# Fitting a helix against a CoA-binding protein

This site on a CoA-binding protein from an Ignavibacteria bacterium poses a mixed chemical problem. Helices rich in aromatic side chains lie beside polar loops, so a binder must cover greasy surface without leaving charges and backbone groups short of partners.

Target sequence: MTSLNQIQRFLSLKRIAFIGVSRSEKDYTRNLFREFQSRGYDVIPVNPMASEIEGLKCFGQVSEITPQPEAALVFTTAVPLQTIMDECNSTGVKNVWVYNGRDKGKEVEQVEDFSRTHGINFISGYCPFMFLKDSAFIHRFHGFFARLSGSYPVS

Starting design, a 67-residue minibinder: MTPLQRLVRAANRVARLALRGEADGFQQAFLFMSYDIIMAHFGEDPSDPDVRELRRLVRRVQARRAQ

Co-folded model of the target and the binder:
Amino acid sequence: MTSLNQIQRFLSLKRIAFIGVSRSEKDYTRNLFREFQSRGYDVIPVNPMASEIEGLKCFGQVSEITPQPEAALVFTTAVPLQTIMDECNSTGVKNVWVYNGRDKGKEVEQVEDFSRTHGINFISGYCPFMFLKDSAFIHRFHGFFARLSGSYPVS
Amino acid sequence: MTPLQRLVRAANRVARLALRGEADGFQQAFLFMSYDIIMAHFGEDPSDPDVRELRRLVRRVQARRAQ
């Protein structure tokens, strides 16, 4: 399903919406947000429950962002994934990476079909930290990942 | 014990920490990454009781974060 090429295409972009980035500074989505930001990405927080995150204006939905983001990372489980995919598609955001601990069941299969039909680069089932070279996450947990490296497209 | 079995045990430990509000952001990311790997191996209806428990715990963690 997801290939290393898809991930590399996503990471080659610059303006990335973080849909469902948490208001809590201790949440993993904030660690990811700061990691992307430190690497020069133009990261945009999206959370309808917040007006500001990490000192940046926070948008209620991706369609409100100007100029339009090139890609989206999706962390929220409060909204059906298809609803998010519909908004991304209609807005013109064609690179979507879901990382929220969701079961892979029928919802993901339907979104994979939708993405194929609408030319969306859809990524799921992979932690973004594993593709950000020399991240603190990799250094902290490398022992587990080295033994399971065959499960991840790492090159 | 296999690397996968060790991952299931570690993921269960971290899931319990997360439900108590004691998991930091990197432990949370580890949990969700581990869950994806584990579920890819066992499928949608796992018979392993530790994998079933992990699924139950992760759903609870997700429910708390659905805001």

The structures and binding effects here are a prediction model's presumably reasonable guesses, and none is measured. Mutations are always in the binder, and each variant is built on and compared with the baseline, the best design so far.

## The edges of the site

Q: What does Ala66 to Phe do in the binder's tail?

A: Predicted affinity decreases sharply. Ala66 only grazes target Thr77, and the ring does little more, brushing target Phe75 and Thr77. Contacts shift elsewhere, with binder Met33 losing its backbone hydrogen bond to target Tyr99, so the ring may disturb the fit.

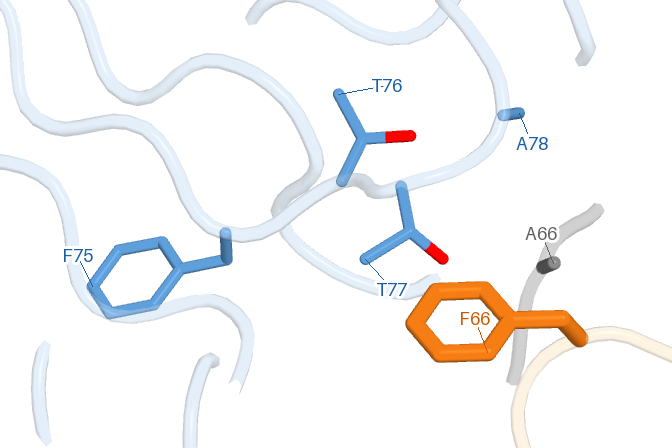
Ala66 to Phe near target Phe75, Thr76 and Thr77, with the old side chain gray, the new one orange and target residues blue. These views use one predicted model apiece and draw its polar contacts as dashes; some don't hold up in repeat predictions, and the text doesn't count them.

Q: How about Arg6 to Gln with Asp24 to Glu?

A: Predicted affinity is essentially unchanged, and the baseline stays. Gln6 replaces a like-charge encounter with target Arg147 by a hydrogen bond, while Glu24 loses Asp24's salt bridge to target Arg140. The effects may cancel.

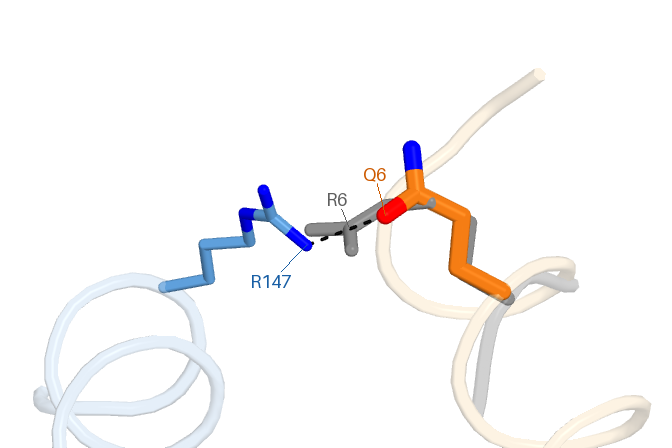
Arg6 to Gln beside target Arg147.

## The central helix

Q: What follows from Gln28 to Asn, Ala29 to Val, Met33 to Asn and Gln62 to Ala?

A: A large predicted loss, with no reliable placement of the binder. In the baseline, both glutamines hydrogen bond to target backbone, and Met33 lies against target Cys127, Met130 and Phe137. Shortening the glutamines and putting an amide in that oily patch could each hurt.

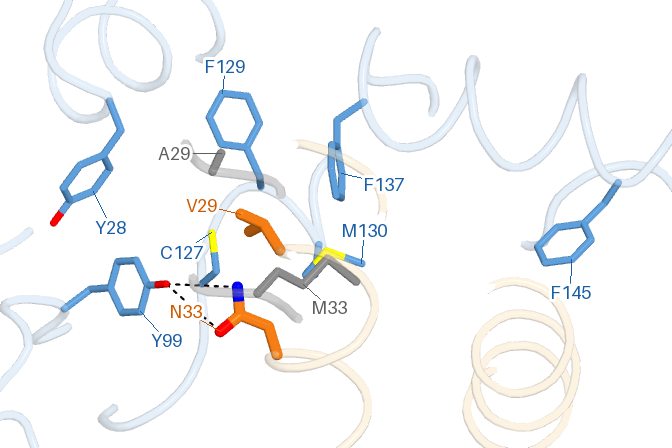
Met33 to Asn and Ala29 to Val among target Tyr99, Phe129, Met130 and Phe137.

Q: And Gly25 to Arg, Phe26 to Asp, Gln28 to Asp and Phe32 to Tyr?

A: Predicted affinity drops steeply, and the binding geometry is uncertain. The original residues hold target Lys26 and Tyr28 through backbone hydrogen bonds and pack against nearby aromatics. No single mutation can be blamed.

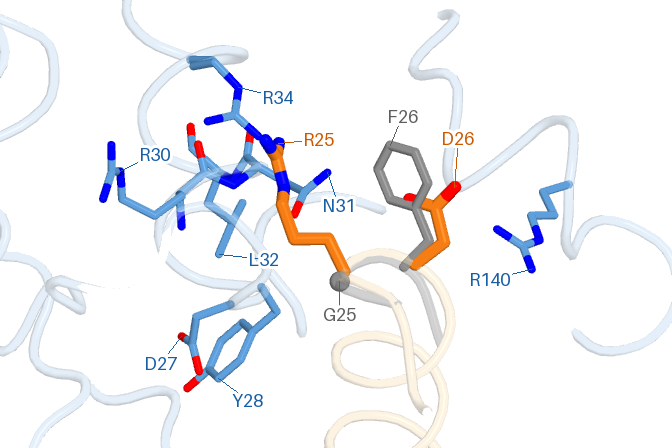
Phe26 to Asp and Gly25 to Arg, laid onto the earlier design's pose, near target Tyr28, Asn31 and Arg140.

## The tail and the helix ends

Q: What comes of Ile37 to Leu with Ala66 to Ile?

A: A large predicted gain, making this the baseline. Leu37 rests on target Tyr152 as Ile37 did. Ile66 now packs against target Ser24 and hydrogen bonds through its backbone to target Ser22, while binder Gln67 pairs backbones with target Arg23. The anchored tail is the likelier cause, though neither mutation is tested alone.

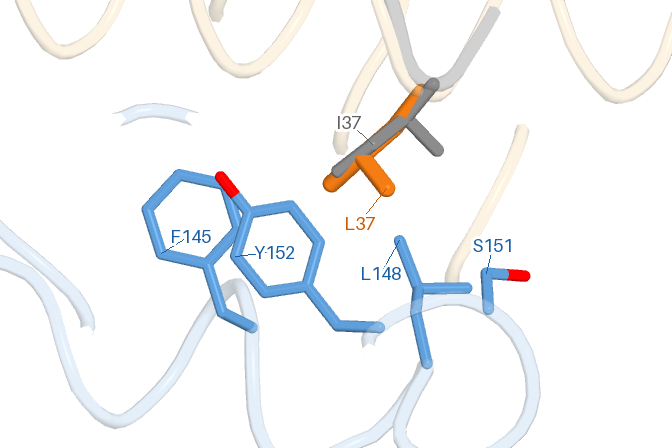
Ile37 to Leu near target Phe145 and Tyr152.

Q: What does Phe26 to Asp do alone?

A: Predicted affinity increases, and the mutation is kept. The ring lay against target Phe129, Ala136 and Phe137. Aspartate still touches Phe137, and adds a hydrogen bond to target Asn31 and a salt bridge to target Arg140. These polar partners apparently repay the lost packing, a benefit unseen in the earlier combination containing Asp26.

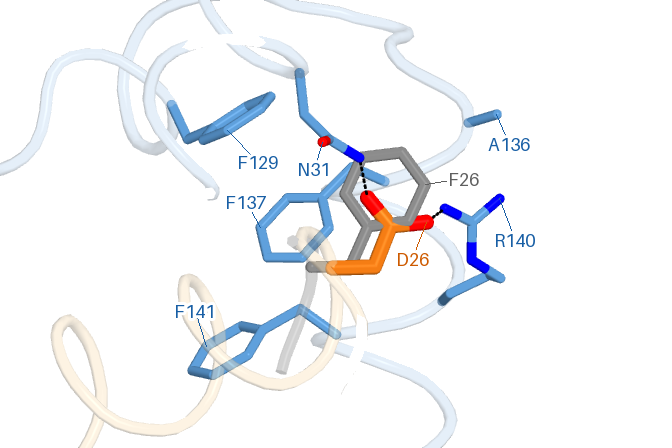
Phe26 to Asp among target Asn31, Phe137 and Arg140.

## The hydrophobic face

Q: How do Leu7 to Phe and Met33 to Phe fare?

A: Predicted affinity decreases. Position 7 meets target Phe145 either way. Phe33 keeps target Cys127 and Met130 but trades target Phe137 and Phe141 for Ile138, and binder Phe32 and Asp36 lose contacts with target Tyr99. A rigid ring may push its neighbors out of place.

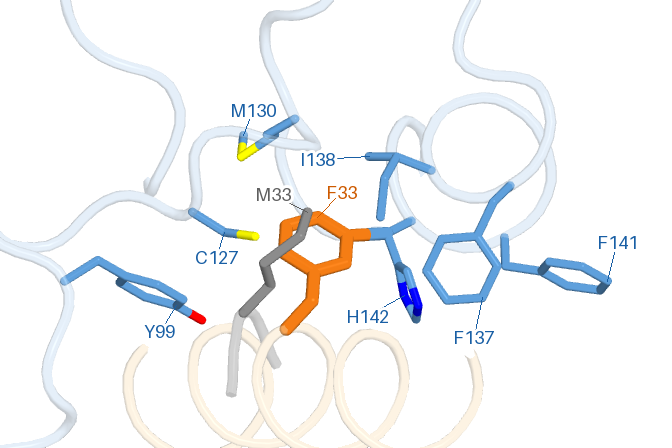
Met33 to Phe near target Cys127, Met130 and Ile138.

Q: What about Arg13 to Lys with Ser34 to Trp?

A: The result is a predicted loss. Lys13 gives up a faint contact with target Leu148. Where Ser34 skimmed target Phe141, tryptophan packs against it and target Phe144, Phe145 and Leu148. The contacts do not explain the decline.

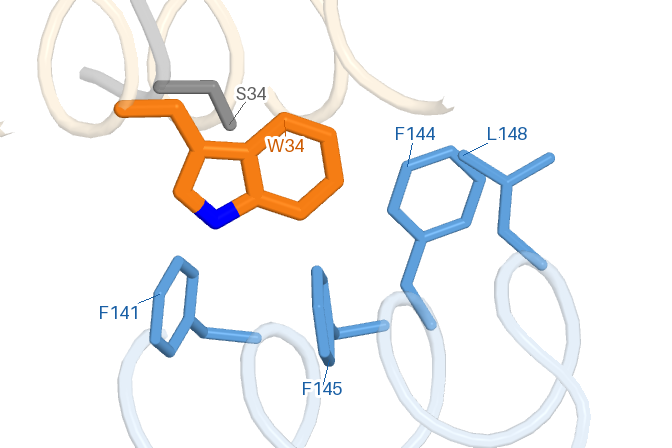
Ser34 to Trp beside target Phe141, Phe144, Phe145 and Leu148.

Q: What happens with Arg6 to Thr and Ser34 to Ala?

A: Predicted affinity falls. Arg6 was marginally touching target Ser149, whereas Thr6 settles against target Leu148. Ala34 loses serine's light touch on target Phe141. Such small changes offer no clear cause.

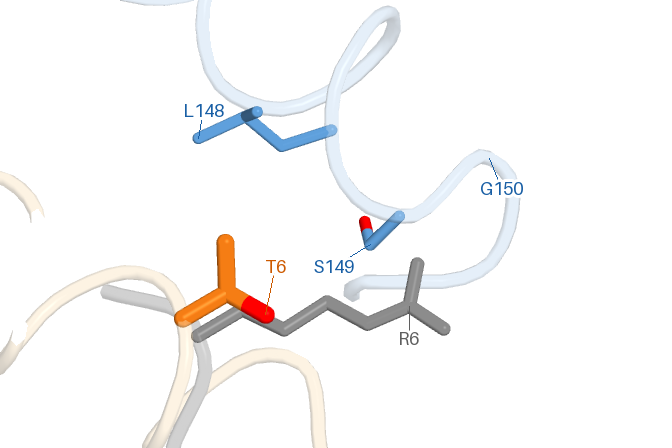
Arg6 to Thr near target Leu148 and Ser149.

Q: Where do Gly25 to Gln and Met33 to Ile lead?

A: To a large predicted loss. Gln25 gains hydrogen bonds to target Glu25, Asp27 and Arg34, but glycine's backbone pairing with target Lys26 disappears. Ile33 swaps target Phe141 for Phe145, and binder Arg6 approaches the like-charged target Arg147. The new contacts may come at the price of a shifted fit.

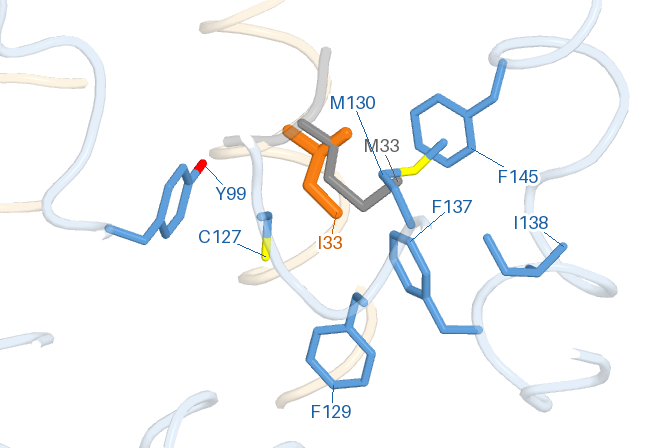
Met33 to Ile among target Cys127, Met130, Phe137 and Phe145.

Q: What is the effect of Phe30 to Leu with Phe32 to Tyr?

A: Predicted affinity decreases greatly. Leu30 retains target Phe141 and Phe144 and adds Phe137. Tyr32 still lies on target Tyr28 and Tyr99, but its backbone hydrogen bond to Tyr99 goes, as does binder Asp36's packing there. A weakened hold on that tyrosine is a plausible reason.

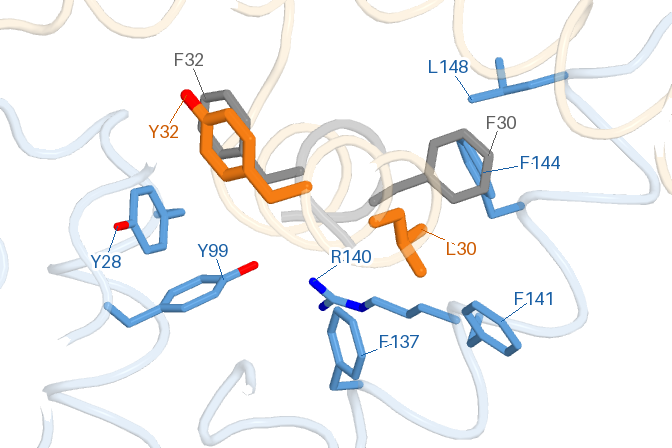
Phe30 to Leu and Phe32 to Tyr with target Tyr28, Tyr99, Phe141 and Phe144.

## Around target Tyr28

Q: How does the binder respond to Asp26 to Asn, Gln28 to Leu, Met33 to Leu and Leu37 to Val?

A: With a large predicted loss and no dependable bound structure. Asn26 lacks the charge for a salt bridge to target Arg140, and Leu28's side chain cannot hydrogen bond to the backbone of target Lys26 and Tyr28. Either could matter, as could branching at position 33.

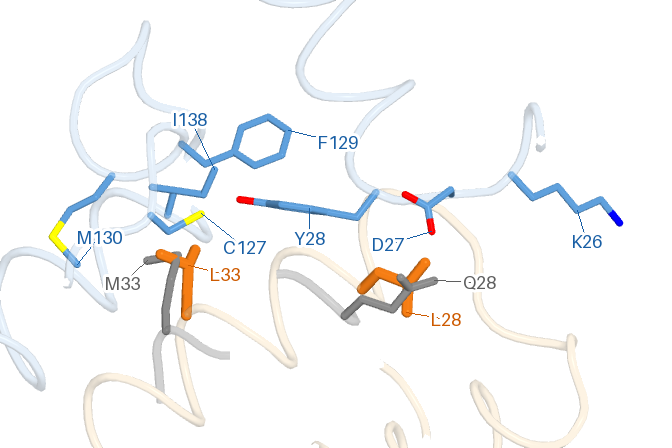
Met33 to Leu and Gln28 to Leu near target Lys26, Tyr28 and Met130.

Q: What do Ala29 to Gly and Ser34 to Ala do?

A: Predicted affinity falls a long way. Ala29 packs on target Phe129 and Phe137, while glycine only skims target Tyr28 and Phe137. Ala34 again loses touch with target Phe141. Glycine probably leaves a gap and loosens the helix, though Ala34 may contribute.

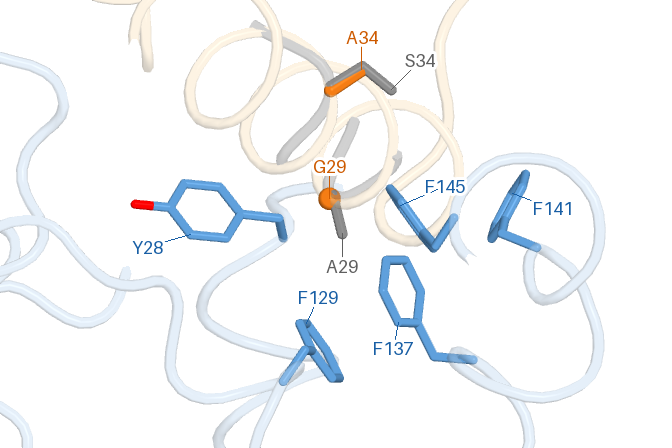
Ala29 to Gly and Ser34 to Ala near target Phe129, Phe137 and Phe141.

Q: What about Asp24 to Leu, Phe30 to Leu, Leu37 to Ala and Arg65 to Val?

A: The predicted loss is large, and the pose is unresolved. Asp24 and Leu37 had little target contact. Valine cannot replace Arg65's salt bridge to target Asp27, and Leu30 removes a ring from target Phe141 and Phe144, making these the likelier suspects.

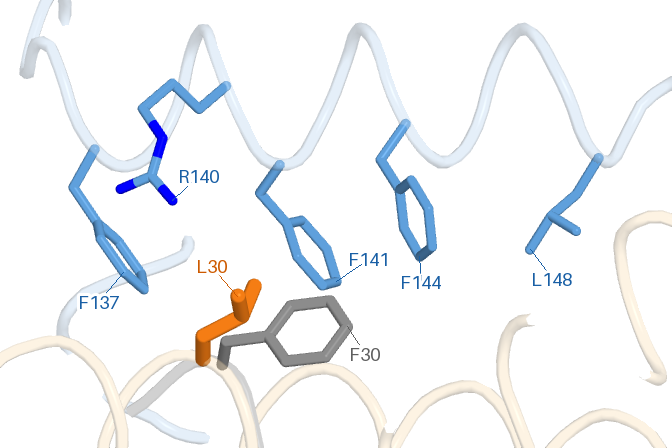
Phe30 to Leu near target Phe137, Phe141 and Phe144.

Q: And Asp24 to Arg, Ala29 to Leu, Leu37 to Ala and Ser47 to Ala?

A: Predicted affinity increases, and all four join the baseline. Leu29 keeps target Phe129 and exchanges Phe137 for target Tyr28 and Leu32, while Ala37 now meets target Phe145. Position 24 still only brushes target Lys26, and position 47 stays clear. Binder Gly21 gains a backbone hydrogen bond to target Lys26, although binder Asp26 loses its bond to target Asn31. Better filling by Leu29 is a reasonable but unisolated explanation.

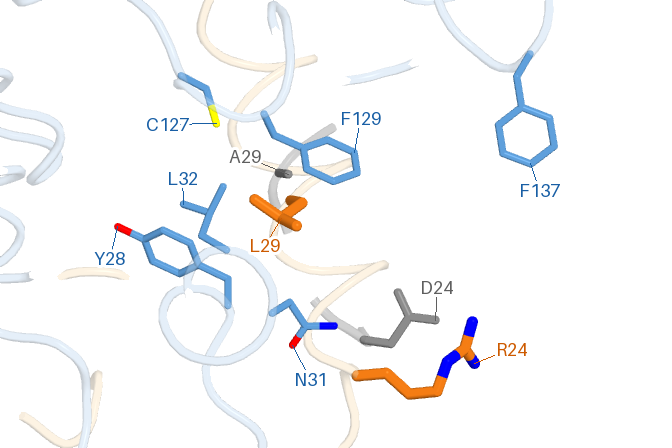
Ala29 to Leu and Asp24 to Arg near target Tyr28, Leu32 and Phe129.

Q: How do Gln28 to Tyr and Asp36 to Glu turn out?

A: Predicted affinity drops heavily, with no trustworthy pose to inspect. Gln28 hydrogen bonds to the backbone of target Lys26 and Tyr28, and Asp36 to target Tyr99. Such bonds depend on reach and angle, which both mutations alter.

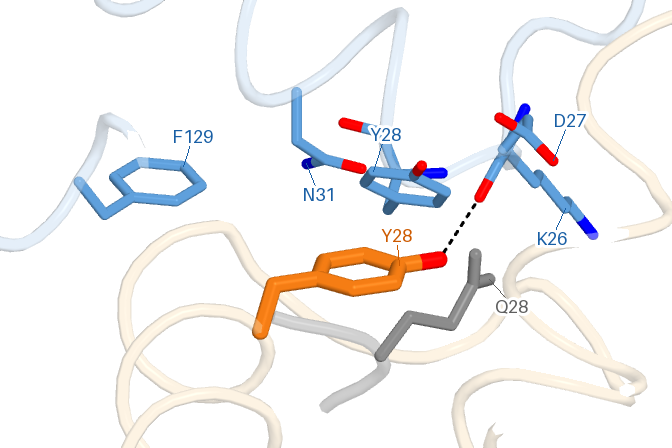
Gln28 to Tyr near target Lys26, Asp27 and Tyr28.

Q: What does Phe32 to Asn do?

A: It brings a large predicted loss. Phe32 spans target Tyr28 and Tyr99. Asparagine touches only Tyr99 and loses the backbone hydrogen bond to it, while binder Ile66 slips off target Ser24. A small amide seems unable to replace the bridging ring.

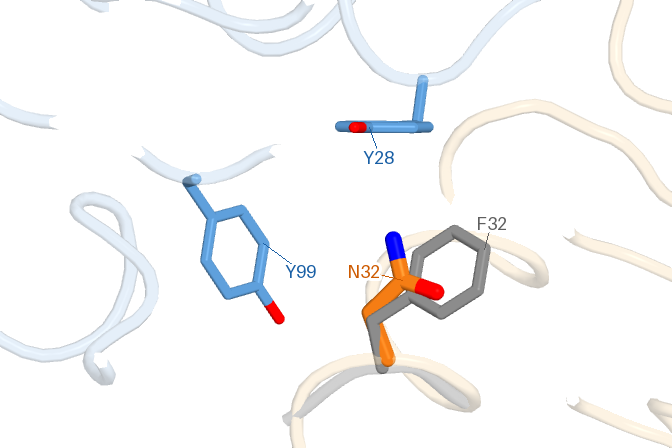
Phe32 to Asn beside target Tyr28 and Tyr99.

## What this target wants

The best design carries Arg24, Asp26, Leu29, Ala37, Ala47 and Ile66. Its interface is confidently modelled, and its predicted affinity is far above the start's.

Final design: MTPLQRLVRAANRVARLALRGEARGDQQLFLFMSYDAIMAHFGEDPADPDVRELRRLVRRVQARRIQ

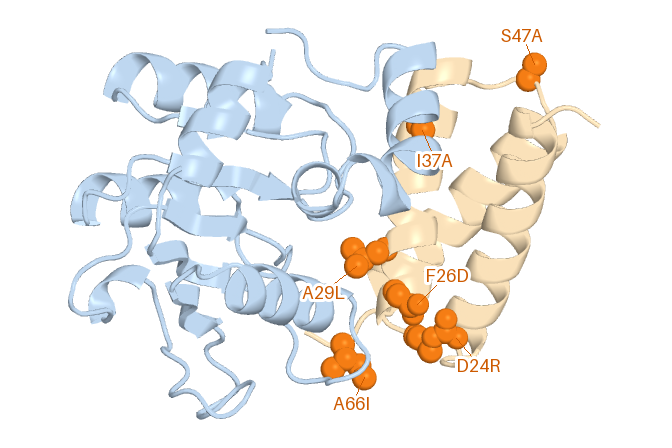
The final complex, with the target pale blue, the binder pale orange and side chains that differ from the start as orange spheres.

The predictions favor a hydrophobic central helix: binder Leu29 against target Tyr28, Leu32 and Phe129, Phe30 on target Phe141, Phe32 across target Tyr28 and Tyr99, and flexible Met33 against target Cys127 and Met130.

Around it, they favor precise polar anchors. Binder Gly25 and Gln28 hold target backbone around Lys26, Asp36 bonds to target Tyr99, and Arg65 pairs with target Asp27. Aliphatic Ile66 and its neighbor Gln67 fasten the tail to target Ser22 through Ser24. Aspartate beats phenylalanine at binder position 26, although its contacts fade in the final model.

The clearest things to avoid are Phe66 and Asn32, each a large predicted loss alone. Replacing binder Gly25, Gln28, Phe30, Ser34 or Met33 also always accompanies a predicted loss, though only in combinations. Extra contact, as Trp34 suggests, is no guarantee of a predicted gain.